Shaping a minibinder for a DsrE/DsrF-like protein

The target is a DsrE/DsrF-like family protein from Glutamicibacter creatinolyticus. Its binding site combines helices, loops and a little strand, and is rich in alanine, valine, isoleucine and proline, with a few polar residues among them.

Target sequence: MSEQRTGQARTVVLHASDKVQDVQRAIDSARRLGEAFEGVRVRIIINGQALDAATGLRPDRLPPETTVGVCAVGLANRGIDAAQLPAGIQVVPAAPIAIAQEQFAGAAYVRL

Starting minibinder, 79 residues: NPEEERLVSEEDFRRLQRLKEEKNEEEFFRFLARKLGVNVKIEPDDDWGRLTAKFFREVIKNGTPAQRRALFRVFMAFQ

This is the structural model for those sequences.
């Protein structure tokens, strides 16, 4: 019959914006979410001052089912060179829009 | 807005959609650069994300308001 987990994927958006340390906190939280829940996908969205951590990301070291999106407008405003972005990082036009799209699709939202 | 439509017309938008669906990313960005009138270097190891970031950097740093709005309109449609 109907269950809380009736085949629908659960997505959590982790939003890192205020400082570079929020990116590692988001990665740590993604790991804990994967341990606490089955079938969870995590999308980390980075903008603001937290973008200064973007060039140091290691996408191959992210927790399972975890992706990272960085704000293109934010990268441009902060002068972060696109050539310095690691391969495999998603780039979204604007963080608020990407977050809203995830929430319209049913994602939980956590700001770090 | 007629000025934004001059840069990327409905016909151009449909071509961008076809290029995206065909996964022809290099031609997608080359066509987009021509329509916007921007100079963005497309390098062999650029993926979709890097090219997206390069285009936004170019229009924010050097672009007109119409170029910025047109670029934003395109990427809002294609995620």

Every structure and binding effect here is computed by a model, not measured. Changes are always to the binder, and each variant is built on and compared with the current lead, initially the starting design.

What does R57→M + F72→L do? R57, in binder helix 4, rests against target A76, while F72, in helix 5, covers target V73 and P93.

Prediction: Predicted affinity falls. The model cannot place this variant reliably, so it is unclear whether the lost charge or the lost ring matters.

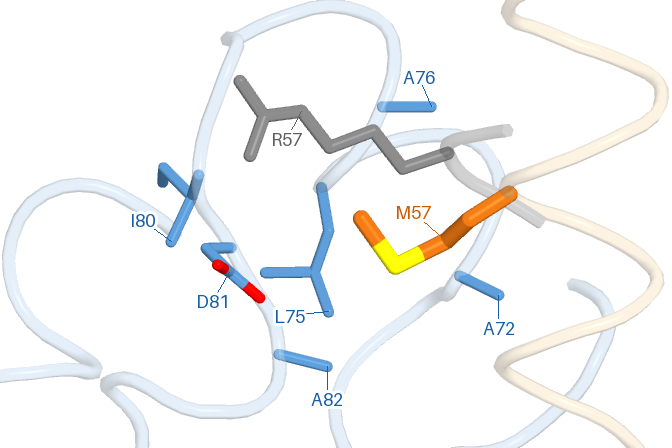
R57→M is shown near target A76, D81 and A82, with the old side chain gray, the new one orange and target residues blue. Only one of the repeated predictions is pictured each time, with dashes for its possible hydrogen bonds; only those that persist from model to model count as bonds in the text.

Is there room in helix 4 for G49→N + A53→M? G49 grazes target I89 and V91, and A53 lightly touches target L75, A82, L85 and V91.

Prediction: The pair is predicted to be deleterious, and its position on the target is uncertain. Larger side chains may hold the helix away from the surface.

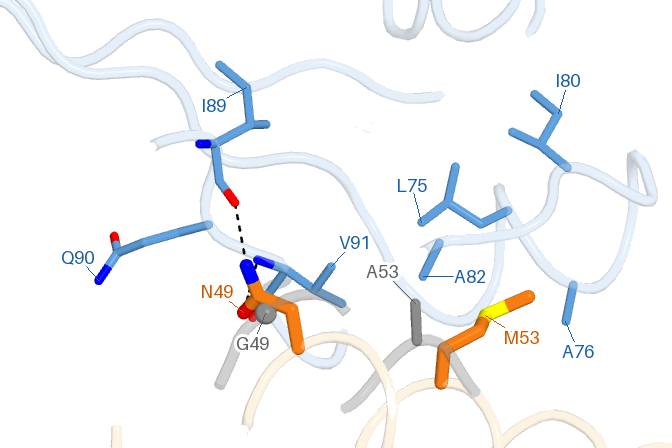
G49→N + A53→M is shown with target L75, A82, I89 and V91.

How about R50→H + K54→P, also in helix 4? R50 hydrogen-bonds to the backbone of target L85, and K54 brushes target A82.

Prediction: Predicted affinity is lower, with no dependable pose. Histidine lacks arginine's reach and proline tends to disrupt helices, so either could be responsible.

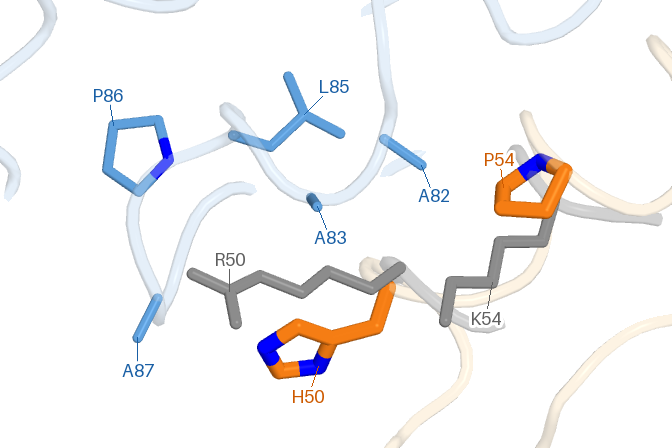
R50→H + K54→P is overlaid on the lead's pose near target A82 and L85.

What follows from K23→G + R57→F + M76→A? K23 lies in a loop without lasting target contact, R57 meets target A76, and M76, in helix 5, leans on target I97.

Prediction: This variant underperforms in silico. Its contacts are unresolved, though alanine plausibly leaves target I97 less covered.

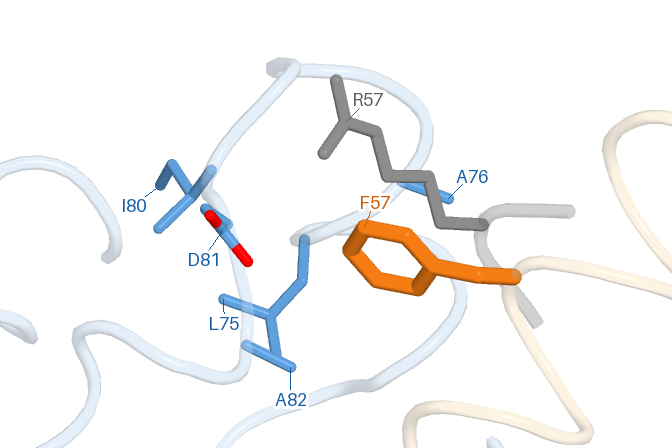
R57→F is shown beside target A76, D81 and A82.

Does the conservative pair D47→E + T52→V matter? Loop residue D47 skims target A87 and G88, while T52, in helix 4, sits against target V91.

Prediction: Predicted affinity decreases. One change lengthens an acid and the other swaps a hydroxyl for a methyl, but no trustworthy contacts explain the loss.

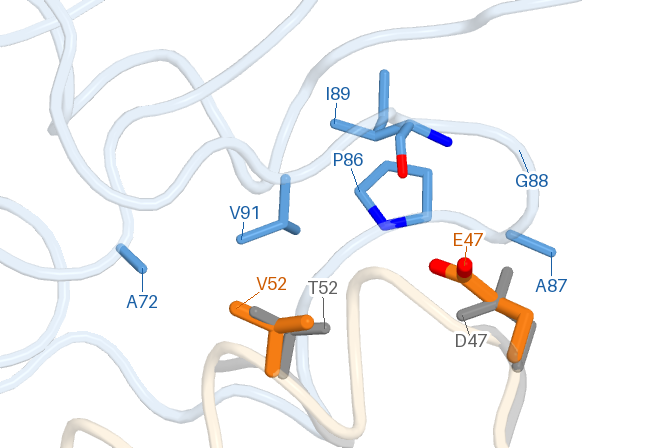
D47→E + T52→V is overlaid on the lead's pose near target A87, G88 and V91.

And D47→F + R50→N + F75→W? D47 lightly meets target A87 and G88, R50 bonds to the target's L85 backbone, and F75, in helix 5, grazes target P93.

Prediction: The combination is predicted to be deleterious and cannot be placed with confidence. Asparagine may be too short for the backbone bond, or the new rings may be hard to accommodate.

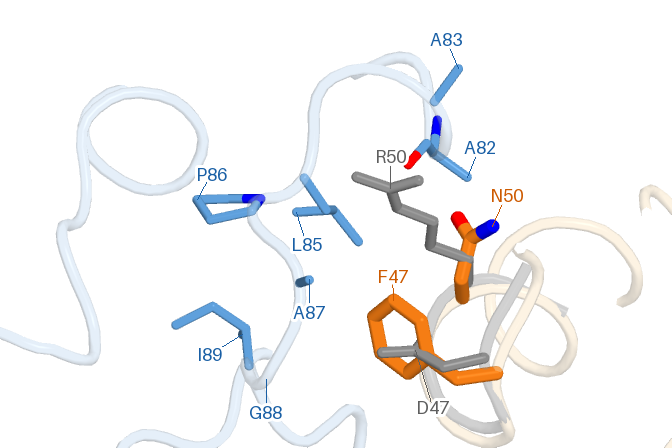
D47→F + R50→N is overlaid on the lead's pose near target L85, A87 and G88.

What if helix 5 trades rings for branched chains, through F72→L + F75→I? F72 lies against target V73 and P93, and F75 just reaches that proline.

Prediction: Predicted affinity falls. Both positions remain hydrophobic, and without a reliable pose the cause stays open.

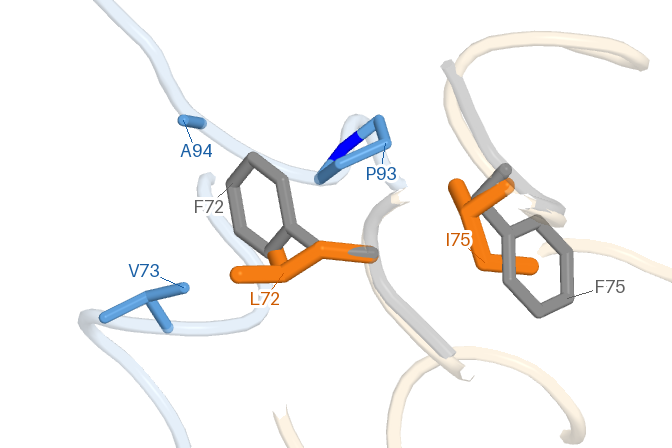
F72→L + F75→I is overlaid on the lead's pose near target V73, P93 and A94.

Where does G49→R + I60→S take us? G49 skims target I89 and V91, while I60, further along helix 4, presses on target V73 and A76.

Prediction: The variant underperforms in silico, with uncertain placement. Arginine may crowd the surface, and serine offers little for hydrophobic packing. The starting design remains the current lead.

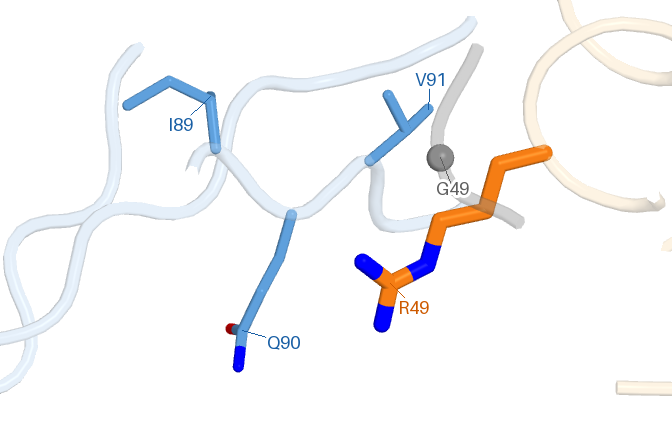
G49→R is shown with target I89, Q90 and V91.

What happens with F75→A + M76→F? F75 makes only glancing contact with target P93, and M76 rests on target I97.

Prediction: Predicted affinity rises, and this becomes the current lead. A75 settles against target P93, while F76 reaches both target P93 and I97. Moving the ring along by one position probably lets helix 5 fit more closely, though neither change can be credited alone.

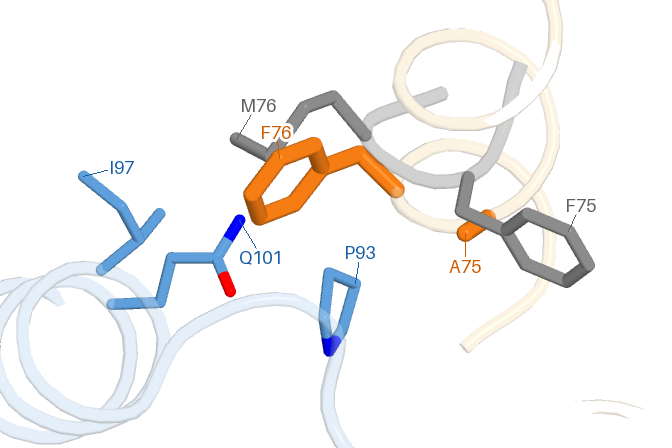
F75→A + M76→F is shown with target P93, I97 and Q101.

How does this lead respond to D47→L + A53→Q? D47 now hydrogen-bonds to the backbone of target G88, and A53 nestles against target A82.

Prediction: Predicted affinity is far lower, and no convincing pose emerges. Leucine's side chain cannot form hydrogen bonds, and glutamine may not fit where alanine sits.

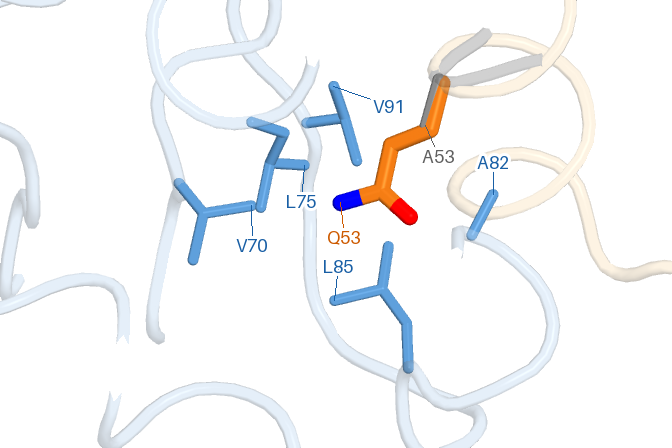
A53→Q is overlaid on the lead's pose near target L75, A82 and L85.

What about G49→Y + F76→M? G49 still brushes target I89 and V91, and F76 spans target P93 and I97.

Prediction: The pair is predicted to be strongly deleterious. The contacts are uncertain, but methionine may give up the ring's packing, and tyrosine may be too bulky in glycine's place.

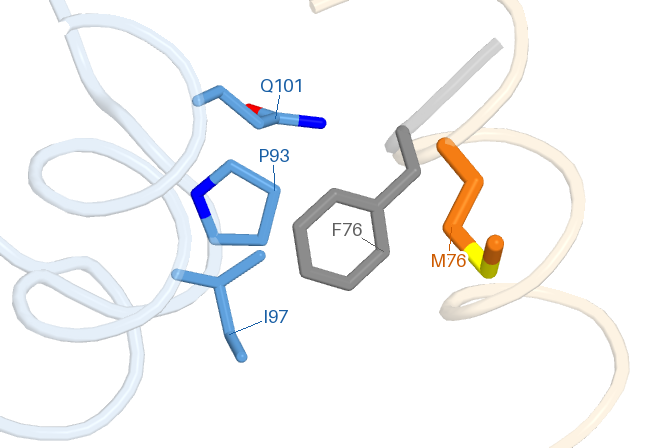
F76→M is overlaid on the lead's pose near target P93, I97 and Q101.

What would you expect of W48→F + F72→K? W48, in helix 4, has no consistent target contact, whereas F72 covers target V73 and P93.

Prediction: Predicted affinity increases greatly, and both changes join the current lead. F48 meets target P93, while K72 makes no lasting contact. Binder R50 trades its bond to target L85 for bonds to the backbone of target A82 and I89, and lies along target V91. Binder T52 leaves target V91, and binder F56 leaves target A72. The gain seems to come from a reseating of the interface, which either change could have prompted.

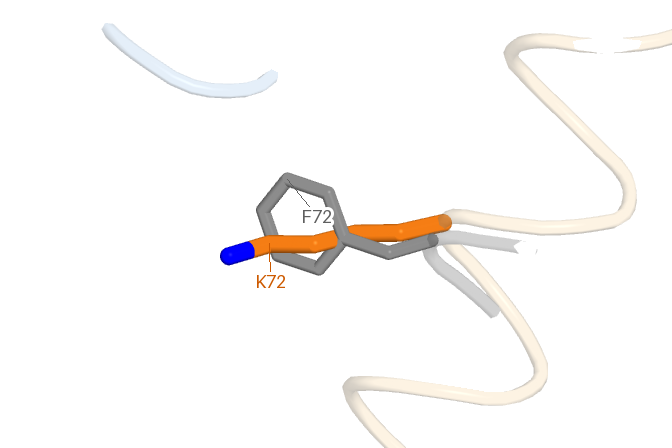
F72→K is shown with the earlier binder overlaid on the new pose and no target residue near enough to draw.

What does R57→A + A75→F do in this arrangement? R57 now lies against target D81, and A75 only grazes target P93.

Prediction: Predicted affinity falls sharply. F75 does press on target P93, but binder F48 loses its contact there. A57 merely brushes target A76, and binder R50 loses its bond to target I89 and its contact with target V91. The two rings may compete for one proline, although shortening R57 could also unsettle helix 4.

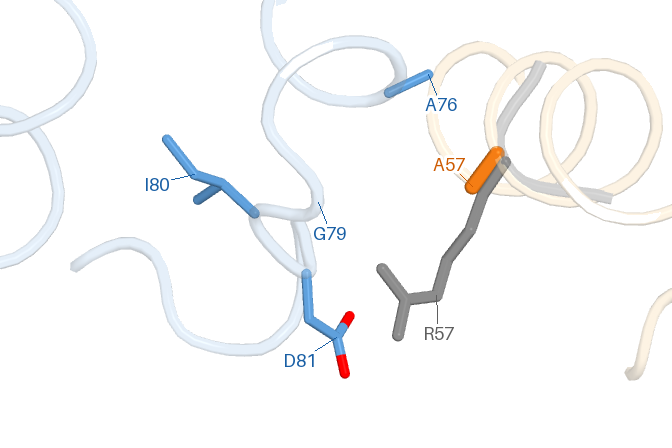
R57→A is shown with target A76, G79, I80 and D81.

How does A53→D + F56→M + F76→E fare? A53 touches target A72, F56 meets target V73, and F76 covers target V73, P93, A94 and I97.

Prediction: It underperforms by a wide margin in silico and has no reliable pose. Two acids would face nonpolar surface, where burying charge is probably costly.

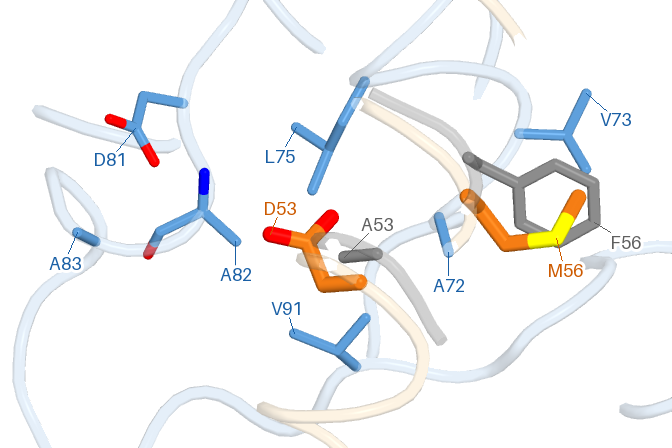
A53→D + F56→M is overlaid on the lead's pose near target A72, V73 and A82.

What comes of T52→V + F56→L + I60→Y, all along helix 4? T52 now rests on target P93, F56 on target V73, and I60 on target A76.

Prediction: Predicted affinity is higher, making this the current lead. V52 keeps the contact with target P93, L56 meets target A72 and V73, and Y60 lies against target A76 and N77, hydrogen-bonding to the latter. Binder R57 gains a salt bridge with target D81, and binder K72 reaches target V73. Broader packing and new polar contacts probably contribute together. T52→V also appears in an earlier losing variant, so a group's outcome need not be each member's.

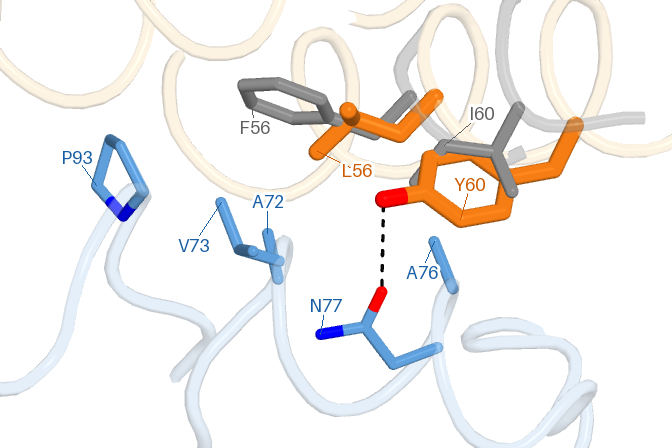
F56→L + I60→Y is shown with target A72, V73, A76 and N77.

What is the effect of G49→S + A75→W? G49 lightly touches target A72, V91 and P93, and A75 sits against target P93.

Prediction: Predicted affinity decreases steeply, and the placement becomes uncertain. Both changes add volume near the same proline, which suggests crowding.

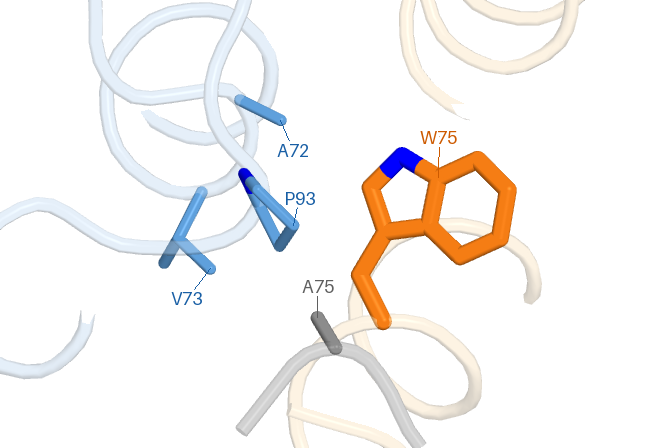
A75→W is shown with target A72, V73 and P93.

The best design overall carries W48→F + T52→V + F56→L + I60→Y + F72→K + F75→A + M76→F. Its predicted affinity is far higher than the starting design's, and its interface is modelled with confidence.

Final sequence: NPEEERLVSEEDFRRLQRLKEEKNEEEFFRFLARKLGVNVKIEPDDDFGRLVAKFLREVYKNGTPAQRRALKRVAFAFQ

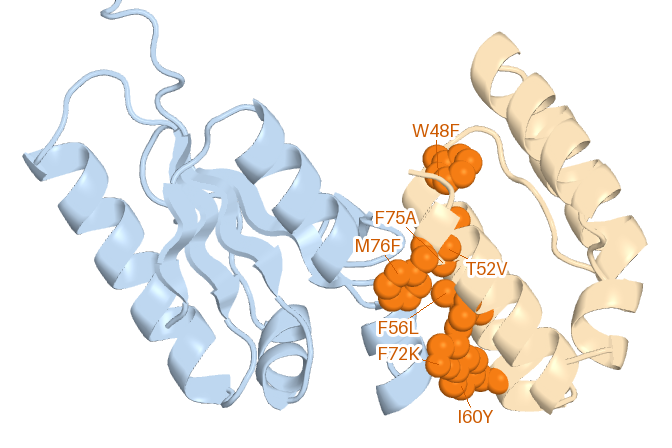
The final complex is shown with the target pale blue, the binder pale orange and side chains that differ from the start as orange spheres.

So what does this target want? The predictions favor a hydrophobic face built from binder helices 4 and 5. Binder F48, V52 and A75 gather around target P93, binder L56 covers target A72 and V73, and the ring of binder F76 lies on target A94, P96 and I97. The binder's terminal Q79 adds contact with target P93, I97 and Q101. Binder position 72 need not be aromatic, since lysine can rest on target V73.

They also favor long side chains with polar tips: binder R50 for the backbone of target A82 and I89, binder R57 for target D81, and binder Y60 for target N77. They disfavor added bulk at binder positions 49, 53 and 75, acids at 53 and 76, proline within helix 4, and replacing binder D47, R50 or R57. Because every variant combines changes, each single-position preference remains an inference.